User: The target is a Rieske domain-containing protein from Actinomycetota, possibly just one domain of it: MTGVRACVLSDLADGAALRVEIDGRPVALVRLGDRVHAIDDTCSHADVSLAEGDVDVDECALECWKHGSLFDLETGEALTLPAIKPVAVHAVSLEADEVFVTLAGSATSTEGPGACWEGIA

The starting design is an 82-residue minibinder: PSPDDRRALYREMFQKMRPVRKELRKLVKNASKEQLEELIDLVEDSRIFRGFNFSNPEMKDYQDDLKKDIKKYILEVKKRKQ

In silico complex, binder last:
């Protein structure tokens, strides 16, 4: 149970973000050195891709391109307005130079297949 | 104008406004009801944009969108403090 294979590590440059789809859910992968972070790809303020934004290596954060909302890659917290809601952070493992993602076991996913999201975009 | 061109145009503004947007988030989170009313007035008077040139029509749209969203957030927080 290593999660879902997302990409080969060499496809994700240091300091870069890459949008992948994990079980139908868009995820932004961000590489910072030897670490890879995974967060939901949809900005919580606007319906746009976070992977298209700017990686801030010094802040360990990803900046949304539309209004400049900044999200912490370790916690998913919105660090600046206008975003206020966090984005989900997903588990990442690296095996045989491949990146695997395990979607966060949020309260909405605790019941396994067939669980429905309510009030979440 | 492509999304990349638009992003390059706004990049300086996002960087300059980032400290203001960070500080406002902290202030609103911890503010009293009276302080929230003062913050709403600051946003409505555009005082949070003091020192920035928004003569460009696209930057005016950014200013208007940001004001609307910040006021909405402040009002939601104010409701919870009653």
């Amino acid at each position: 149970m290593t999660g879902v294979r997302a990409c080969v590590l060499s496809d994700l440059a240091d300091g870069a973000a890459l949008r992948v789809e994990i079980d139908g859910r868009p995820v932004a992968l961000v590489r910072l050195g030897d670490r890879v972070h995974a967060i939901d790809d949809t900005c919580s303020h606007a319906d746009v891709s976070l992977a298209e934004g700017d990686v801030d290596v010094d802040e360990c954060a990803l900046e949304c391109w539309k209004h400049g909302s900044l999200f912490d890659l370790e916690t998913g917290e919105a660090l600046t307005l206008p975003a206020i809601k966090p984005v989900a952070v997903h588990a990442v493992s690296l095996e045989a130079d491949e990146v695997f993602v395990t979607l966060a076991g949020s309260a909405t996913s605790t019941e396994g297949p067939g669980a429905c999201w309510e009030g979440i975009a | 104008p492509s999304p990349d061109d638009r992003r390059a145009l706004y990049r300086e503004m996002f960087q300059k406004m980032r400290p203001v947007r960070k500080e406002l988030r902290k202030l609103v989170k911890n503010a009293s009801k009276e302080q929230l009313e003062e913050l709403i007035d600051l946003v409505e008077d555009s005082r949070i944009f003091r020192g920035f040139n928004f003569s460009n029509p696209e930057m005016k749209d950014y200013q208007d969108d940001l004001k609307k969203d910040i006021k909405k957030y402040i009002l939601e927080v104010k409701k919870r403090k009653q």

How does it sit on the target?

Advisor: All structures and binding outcomes here are computed predictions, not measurements. The binder presents its first and third helices. On helix 1, R11, R18 and K22 form salt bridges with the target's acidic D54, D56, E59 and E63. The binder's F14 lies against the target stretch from E63 to G68, while R21 and R25 hydrogen-bond to the loop around T80. On helix 3, Y62 and D69 meet the target's H67 and H45, respectively, and L66, I70 and Y73 cover its L81, P82 and I84.

Each trial makes replacements in the template, meaning the best design so far, and is compared with it.

User: What's the likely effect of L66R?

Advisor: Likely a loss in binding. The binder's L66 rests on the target's P82, and the arginine variant has no reliable pose. This template may depend on that nonpolar contact, so it keeps the leucine.

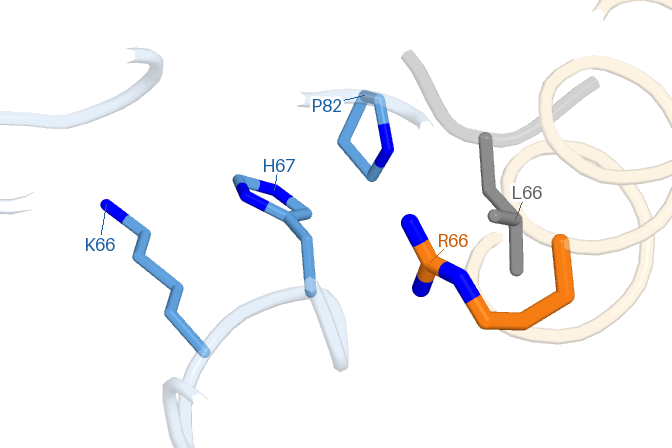
L66R near the target's K66, H67 and P82, with the old side chain gray, the new one orange and target residues blue. These views use one predicted model apiece and draw its polar contacts as dashes; some don't hold up in repeat predictions, and the text doesn't count them.

User: Do F14N and R25L together reduce binding?

Advisor: No, predicted binding holds, and the template stays. On helix 1, N14 covers less of the target than the phenyl ring does but hydrogen-bonds to the backbone of W65. L25 gives up arginine's hydrogen bonds to the target's A78 and I84 and lies along L79, T80 and L81. The replacements could both be neutral, or they could cancel.

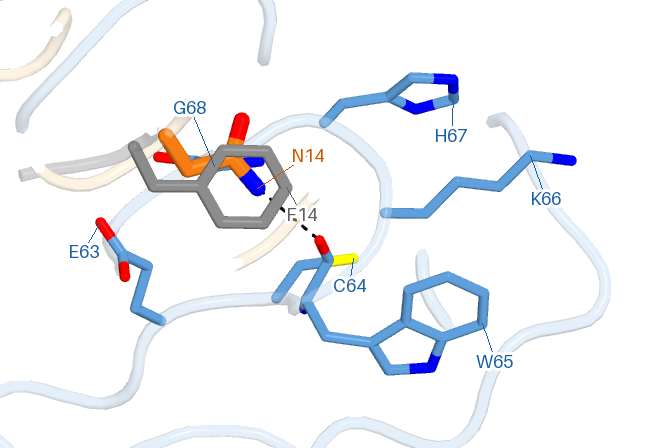
F14N beside the target stretch from E63 to G68.

User: Briefly: Q15K with D69A, and binding?

Advisor: No real effect is predicted, so neither is kept. Binder position 15 has no lasting contact as glutamine or lysine. On helix 3, A69 loses aspartate's hydrogen bond to the target's H45 and touches P82 instead, which suggests that bond is dispensable.

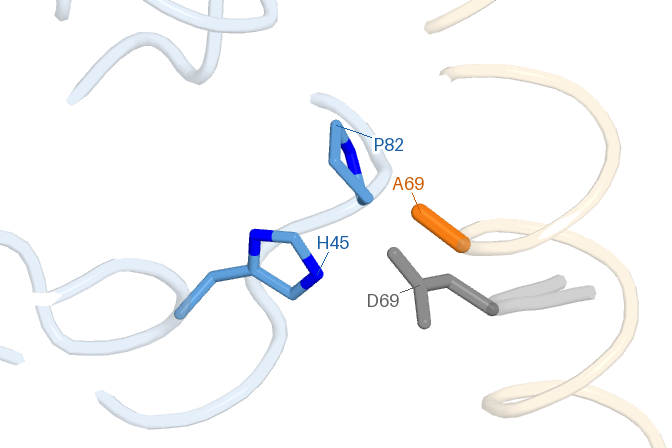
D69A with the target's H45 and P82.

User: What should I expect from R25E with L66I?

Advisor: Likely weaker binding, and the variant cannot be placed with confidence. Glutamate cannot donate hydrogen bonds to the target's A78 and I84 backbone as R25 does, and isoleucine changes the shape that meets its P82. Either could be responsible, and both are dropped.

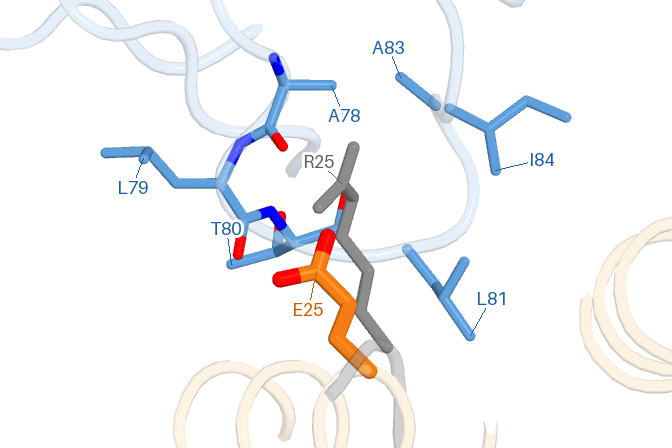
R25E laid onto the earlier design's pose, by the target's A78, T80, L81 and I84.

User: Does Y62Q reduce binding to the target?

Advisor: Yes, it is predicted to. The binder's Y62 lies against the target's H67 and hydrogen-bonds to its backbone, while the glutamine variant finds no dependable pose. Glutamine can hydrogen-bond too, so the ring's reach or flat surface may be what matters here. Tyrosine stays.

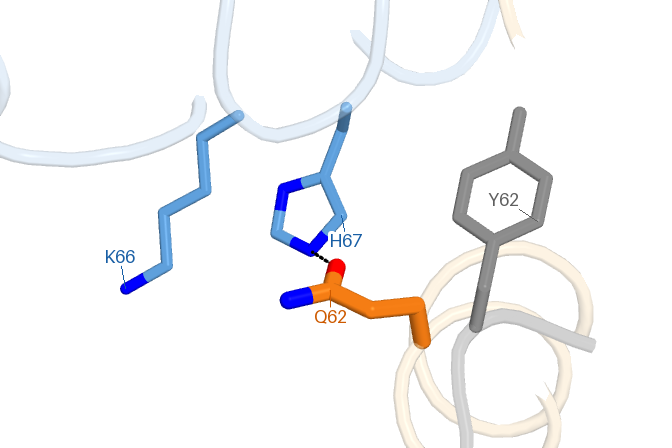
Y62Q next to the target's K66 and H67.

User: And binding with R18E plus Y62N?

Advisor: The pair is predicted to impair it, leaving the pose uncertain and the template unchanged. R18E turns the salt bridges with the target's D56 and E63 into probable repulsion, and Y62N removes the ring beside its H67. Their shares of the loss cannot be separated.

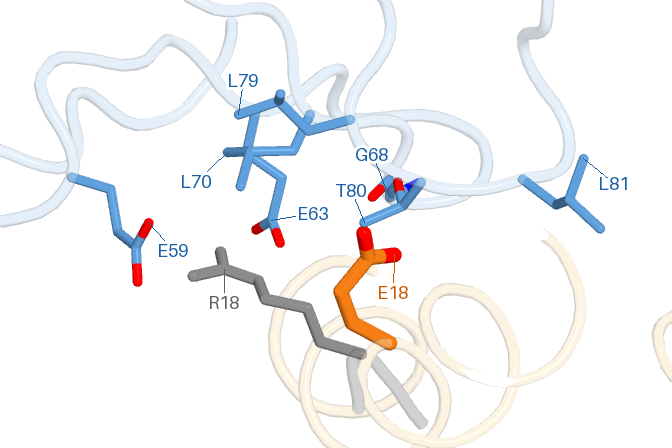
R18E laid onto the earlier design's pose, near the target's E59, E63 and L70.

User: What's the likely effect of R18W alone?

Advisor: Likely a loss in binding, with no trustworthy pose. Tryptophan might cover the target's L70, as arginine does, but it has no charge to pair with D56 and E63. I infer that this acidic patch favors a positive side chain, and the template retains R18.

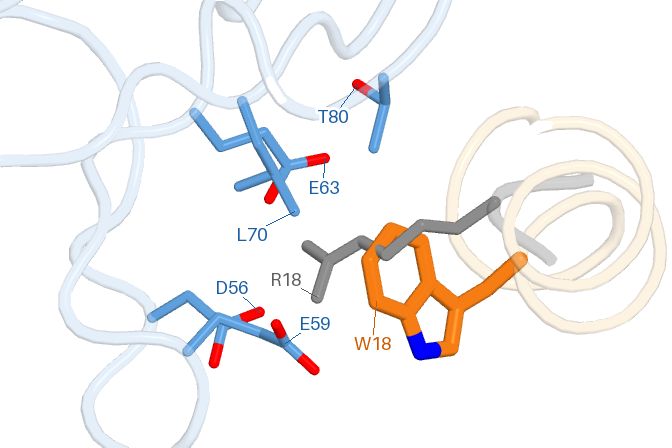
R18W among the target's D56, E59, E63 and L70.

User: Does R25L by itself reduce binding?

Advisor: No, it increases predicted binding. Arginine's backbone hydrogen bonds go, but leucine keeps contact with the target's A78, T80 and L81 and adds side-by-side contact with L79 and I84. This loop is largely nonpolar, so a compact hydrophobic side chain plausibly suits it better than a charged one. R25L enters the template.

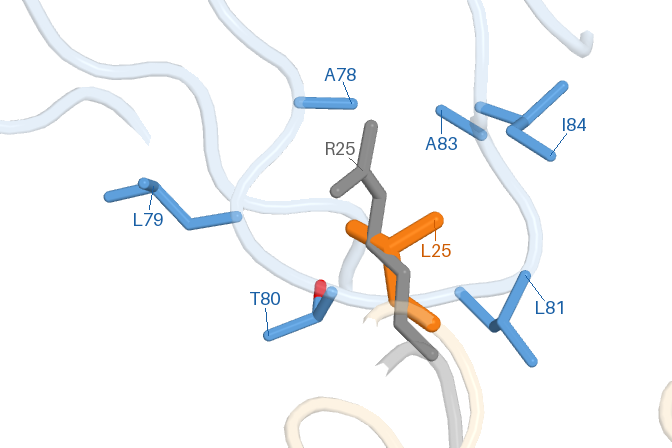
R25L against the target's A78, L79, T80, L81 and I84.

User: Briefly: Q15R with K22R?

Advisor: They improve predicted binding, and both join the template. On helix 1, R15 just grazes the target's D56 and E63, which glutamine does not steadily reach. R22 preserves lysine's salt bridge with E59 but loses the contact with T80, and the binder's R18 now pairs with E59 too. A better match to the acidic patch may explain the gain, though neither replacement can be credited alone.

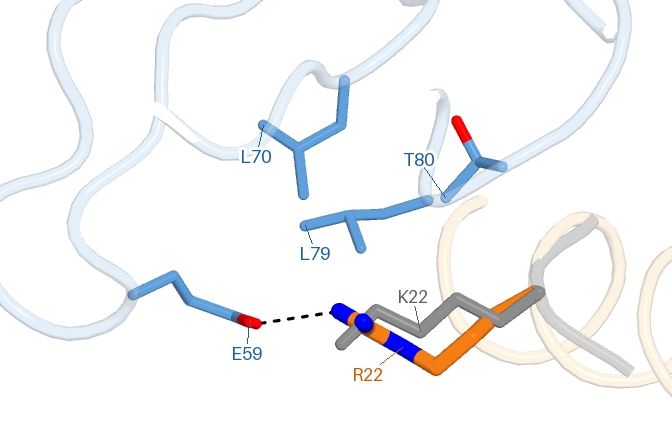
K22R with the target's E59 and T80.

User: What is R18Y with Y73F likely to do?

Advisor: Likely a large loss in binding, with no credible pose, so both are discarded. R18Y removes the charge that engages the target's D56, E59 and E63. Y73F only takes a hydroxyl off the ring lying on its L81 and I84. The earlier R18W result makes position 18 the stronger suspect, without clearing Y73F.

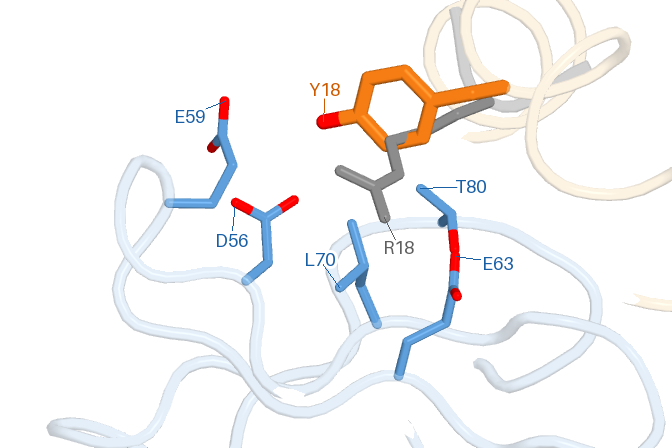
R18Y facing the target's D56, E59, E63 and L70.

User: Does F14N on its own weaken binding?

Advisor: Yes, the prediction is weaker binding, so F14 stays. Asparagine hydrogen-bonds to the target backbone at W65 and G68 but loses the ring's snug contact with E63, W65 and K66. Elsewhere, the binder's R21 gains a salt bridge and R7 loses one. The new bonds apparently do not repay the lost surface, and in the earlier pairing R25L may have masked this cost.

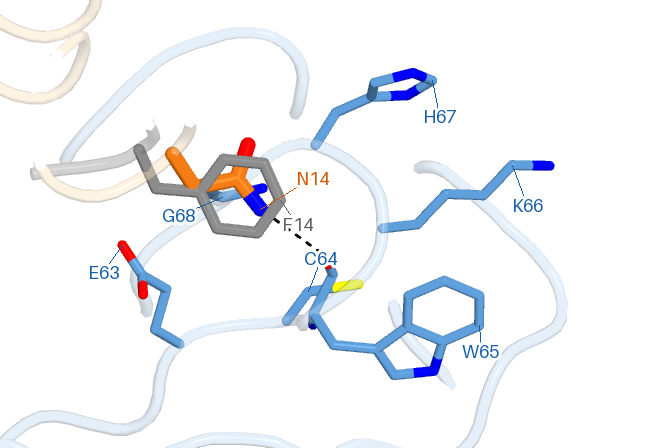
F14N with the target's E63, W65, K66, H67 and G68.

User: In short, R11Y with Y73D and binding?

Advisor: They impair it severely in the prediction, and no clear pose emerges. R11Y removes the salt bridge to the target's D54, while Y73D sets a negative charge beside its nonpolar L81 and I84. Either could be costly, and neither is carried forward.

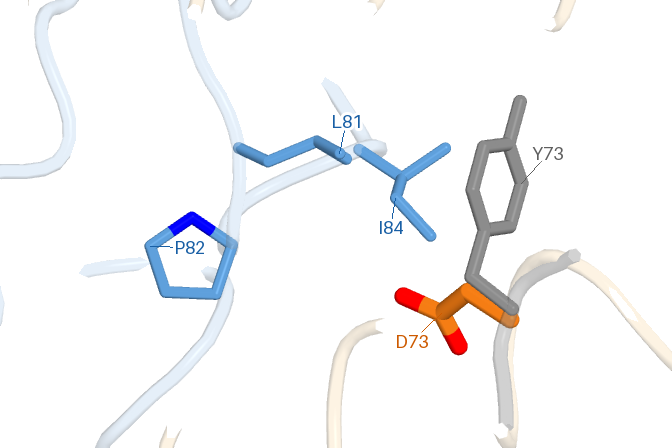
Y73D laid onto the earlier design's pose, by the target's L81, P82 and I84.

User: What's the likely effect of F14Q with Y62T?

Advisor: Likely a large loss in binding, and the binder's placement becomes unreliable. Both aromatic rings that meet the target's H67 give way to smaller polar groups. The result fits the losses from single replacements at each position, and the template keeps both rings.

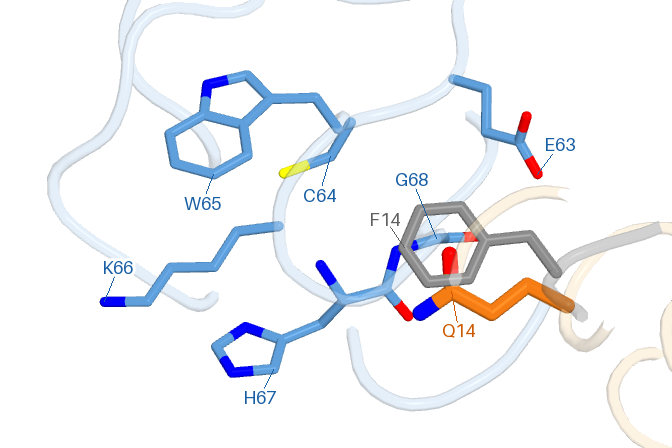
F14Q alongside the target stretch from E63 to G68.

User: Do Y10Q and Y73S reduce binding?

Advisor: No, they are predicted to increase it greatly, and both enter the template. On helix 1, Q10 brushes the target's W65 and K66, where tyrosine has no steady contact. On helix 3, S73 gives up the target's L81, keeps I84, and now touches P82 and hydrogen-bonds to its backbone.

The binder's D69 also gains contact with the target's H67, while F14 loses K66. A small hydroxyl side chain may let helix 3 settle more closely against the loop, but its contribution is not isolated from that of Y10Q.

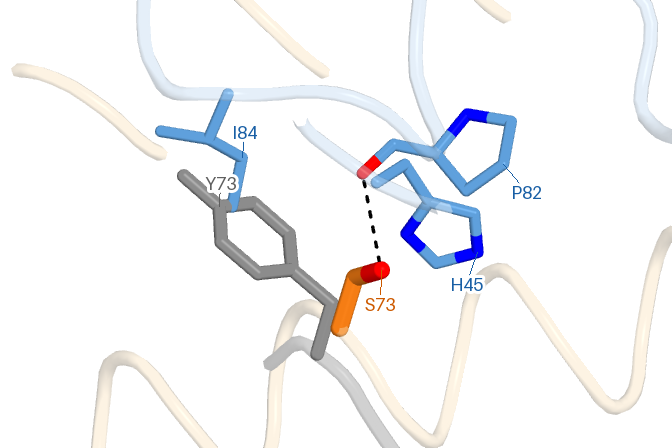
Y73S with the old binder laid onto the new pose, near the target's H45, P82 and I84.

User: Briefly: F14N with L66R on this template?

Advisor: They impair predicted binding and are not kept. N14 hydrogen-bonds to the target's W65 backbone, but of the ring's close contacts only G68 remains. The binder's R66 leaves P82, stays against H67 and hydrogen-bonds to the backbone of the target's K66. The loss resembles that from F14N alone, though either replacement could contribute.

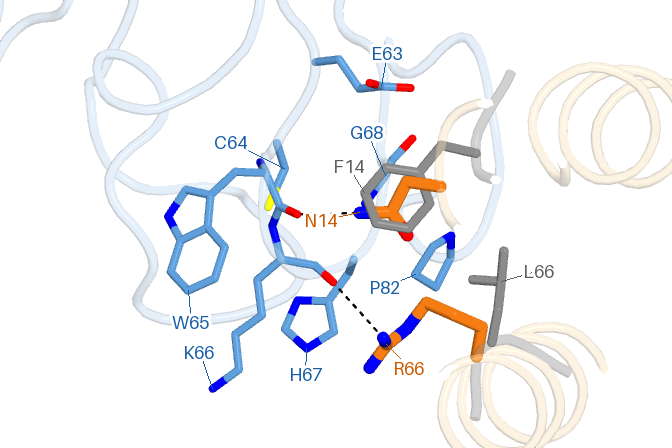
F14N and L66R around the target's W65, K66, H67, G68 and P82.

User: What's the likely effect of M13F with L66R?

Advisor: Likely no real change, so the template stands. Binder position 13 makes no persistent target contact with either side chain. R66 keeps leucine's contact with the target's H67 and loses P82. L66R is predicted to hurt the starting design, so perhaps that contact matters less now that the binder's S73 also holds P82.

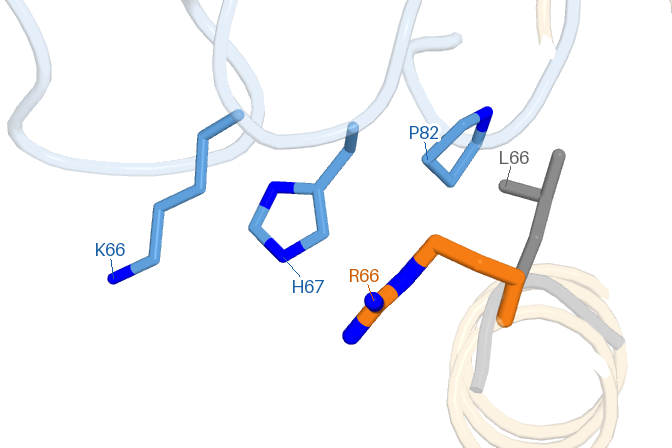
L66R with the target's K66, H67 and P82.

User: Does Q35E with L66R reduce binding?

Advisor: No, binding is expected to hold, and again the template stays. Binder position 35, on helix 2, has no steady contact before or after. R66 only skims the target's K66 and H67, where leucine rests on H67 and P82. This template seems tolerant at position 66, which points to F14N as the main cost in its pairing with L66R.

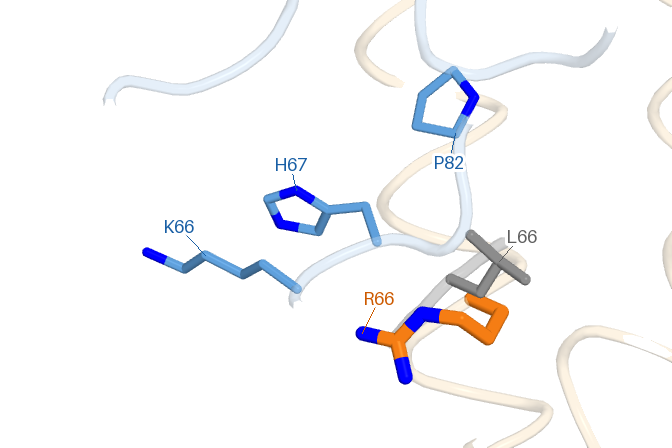
L66R beside the target's K66, H67 and P82.

User: Which design is best overall?

Advisor: The one carrying Y10Q, Q15R, K22R, R25L and Y73S. It has a confidently modeled interface and is predicted to bind far better than the start.

Its sequence is: PSPDDRRALQREMFRKMRPVRRELLKLVKNASKEQLEELIDLVEDSRIFRGFNFSNPEMKDYQDDLKKDIKKSILEVKKRKQ

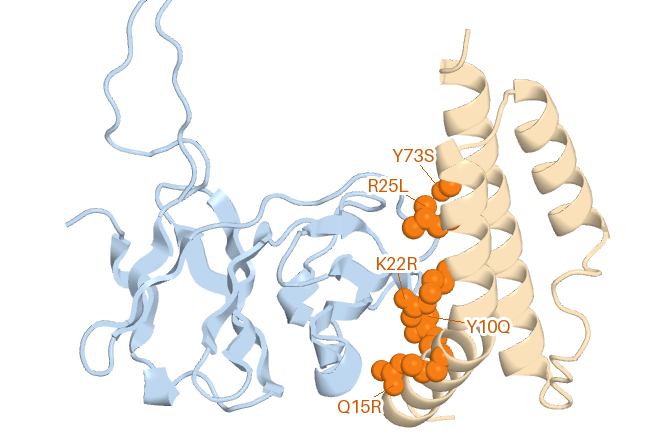
The whole final complex, with the target pale blue, the binder pale orange and side chains that differ from the start as orange spheres.

User: What does this target want from a binder?

Advisor: The predictions favor positive side chains along helix 1, facing the target's acids. In the final model, R7 and R11 pair with D54, R15 with E63, and R22 with E59, while R18 bridges D56, E59 and E63.

They also favor aromatic rings at binder positions 14 and 62, near the target's H67, although Y62 has no steady contact in the final model. The target loop from A78 to I84 suits leucine at 25, with the binder's L24, I70 and I74 gathered around L81 and R21 supplying hydrogen bonds. Serine at 73, bonding to the P82 backbone, is favored together with glutamine at 10.

The changes to avoid are aromatic or acidic residues at 18 and smaller polar residues at 14 or 62. Acids at 25 or 73 and the loss of R11 are suspect, but appear only in paired replacements. Leucine is the safer choice at 66, where tolerance for arginine seems to depend on the rest of the interface.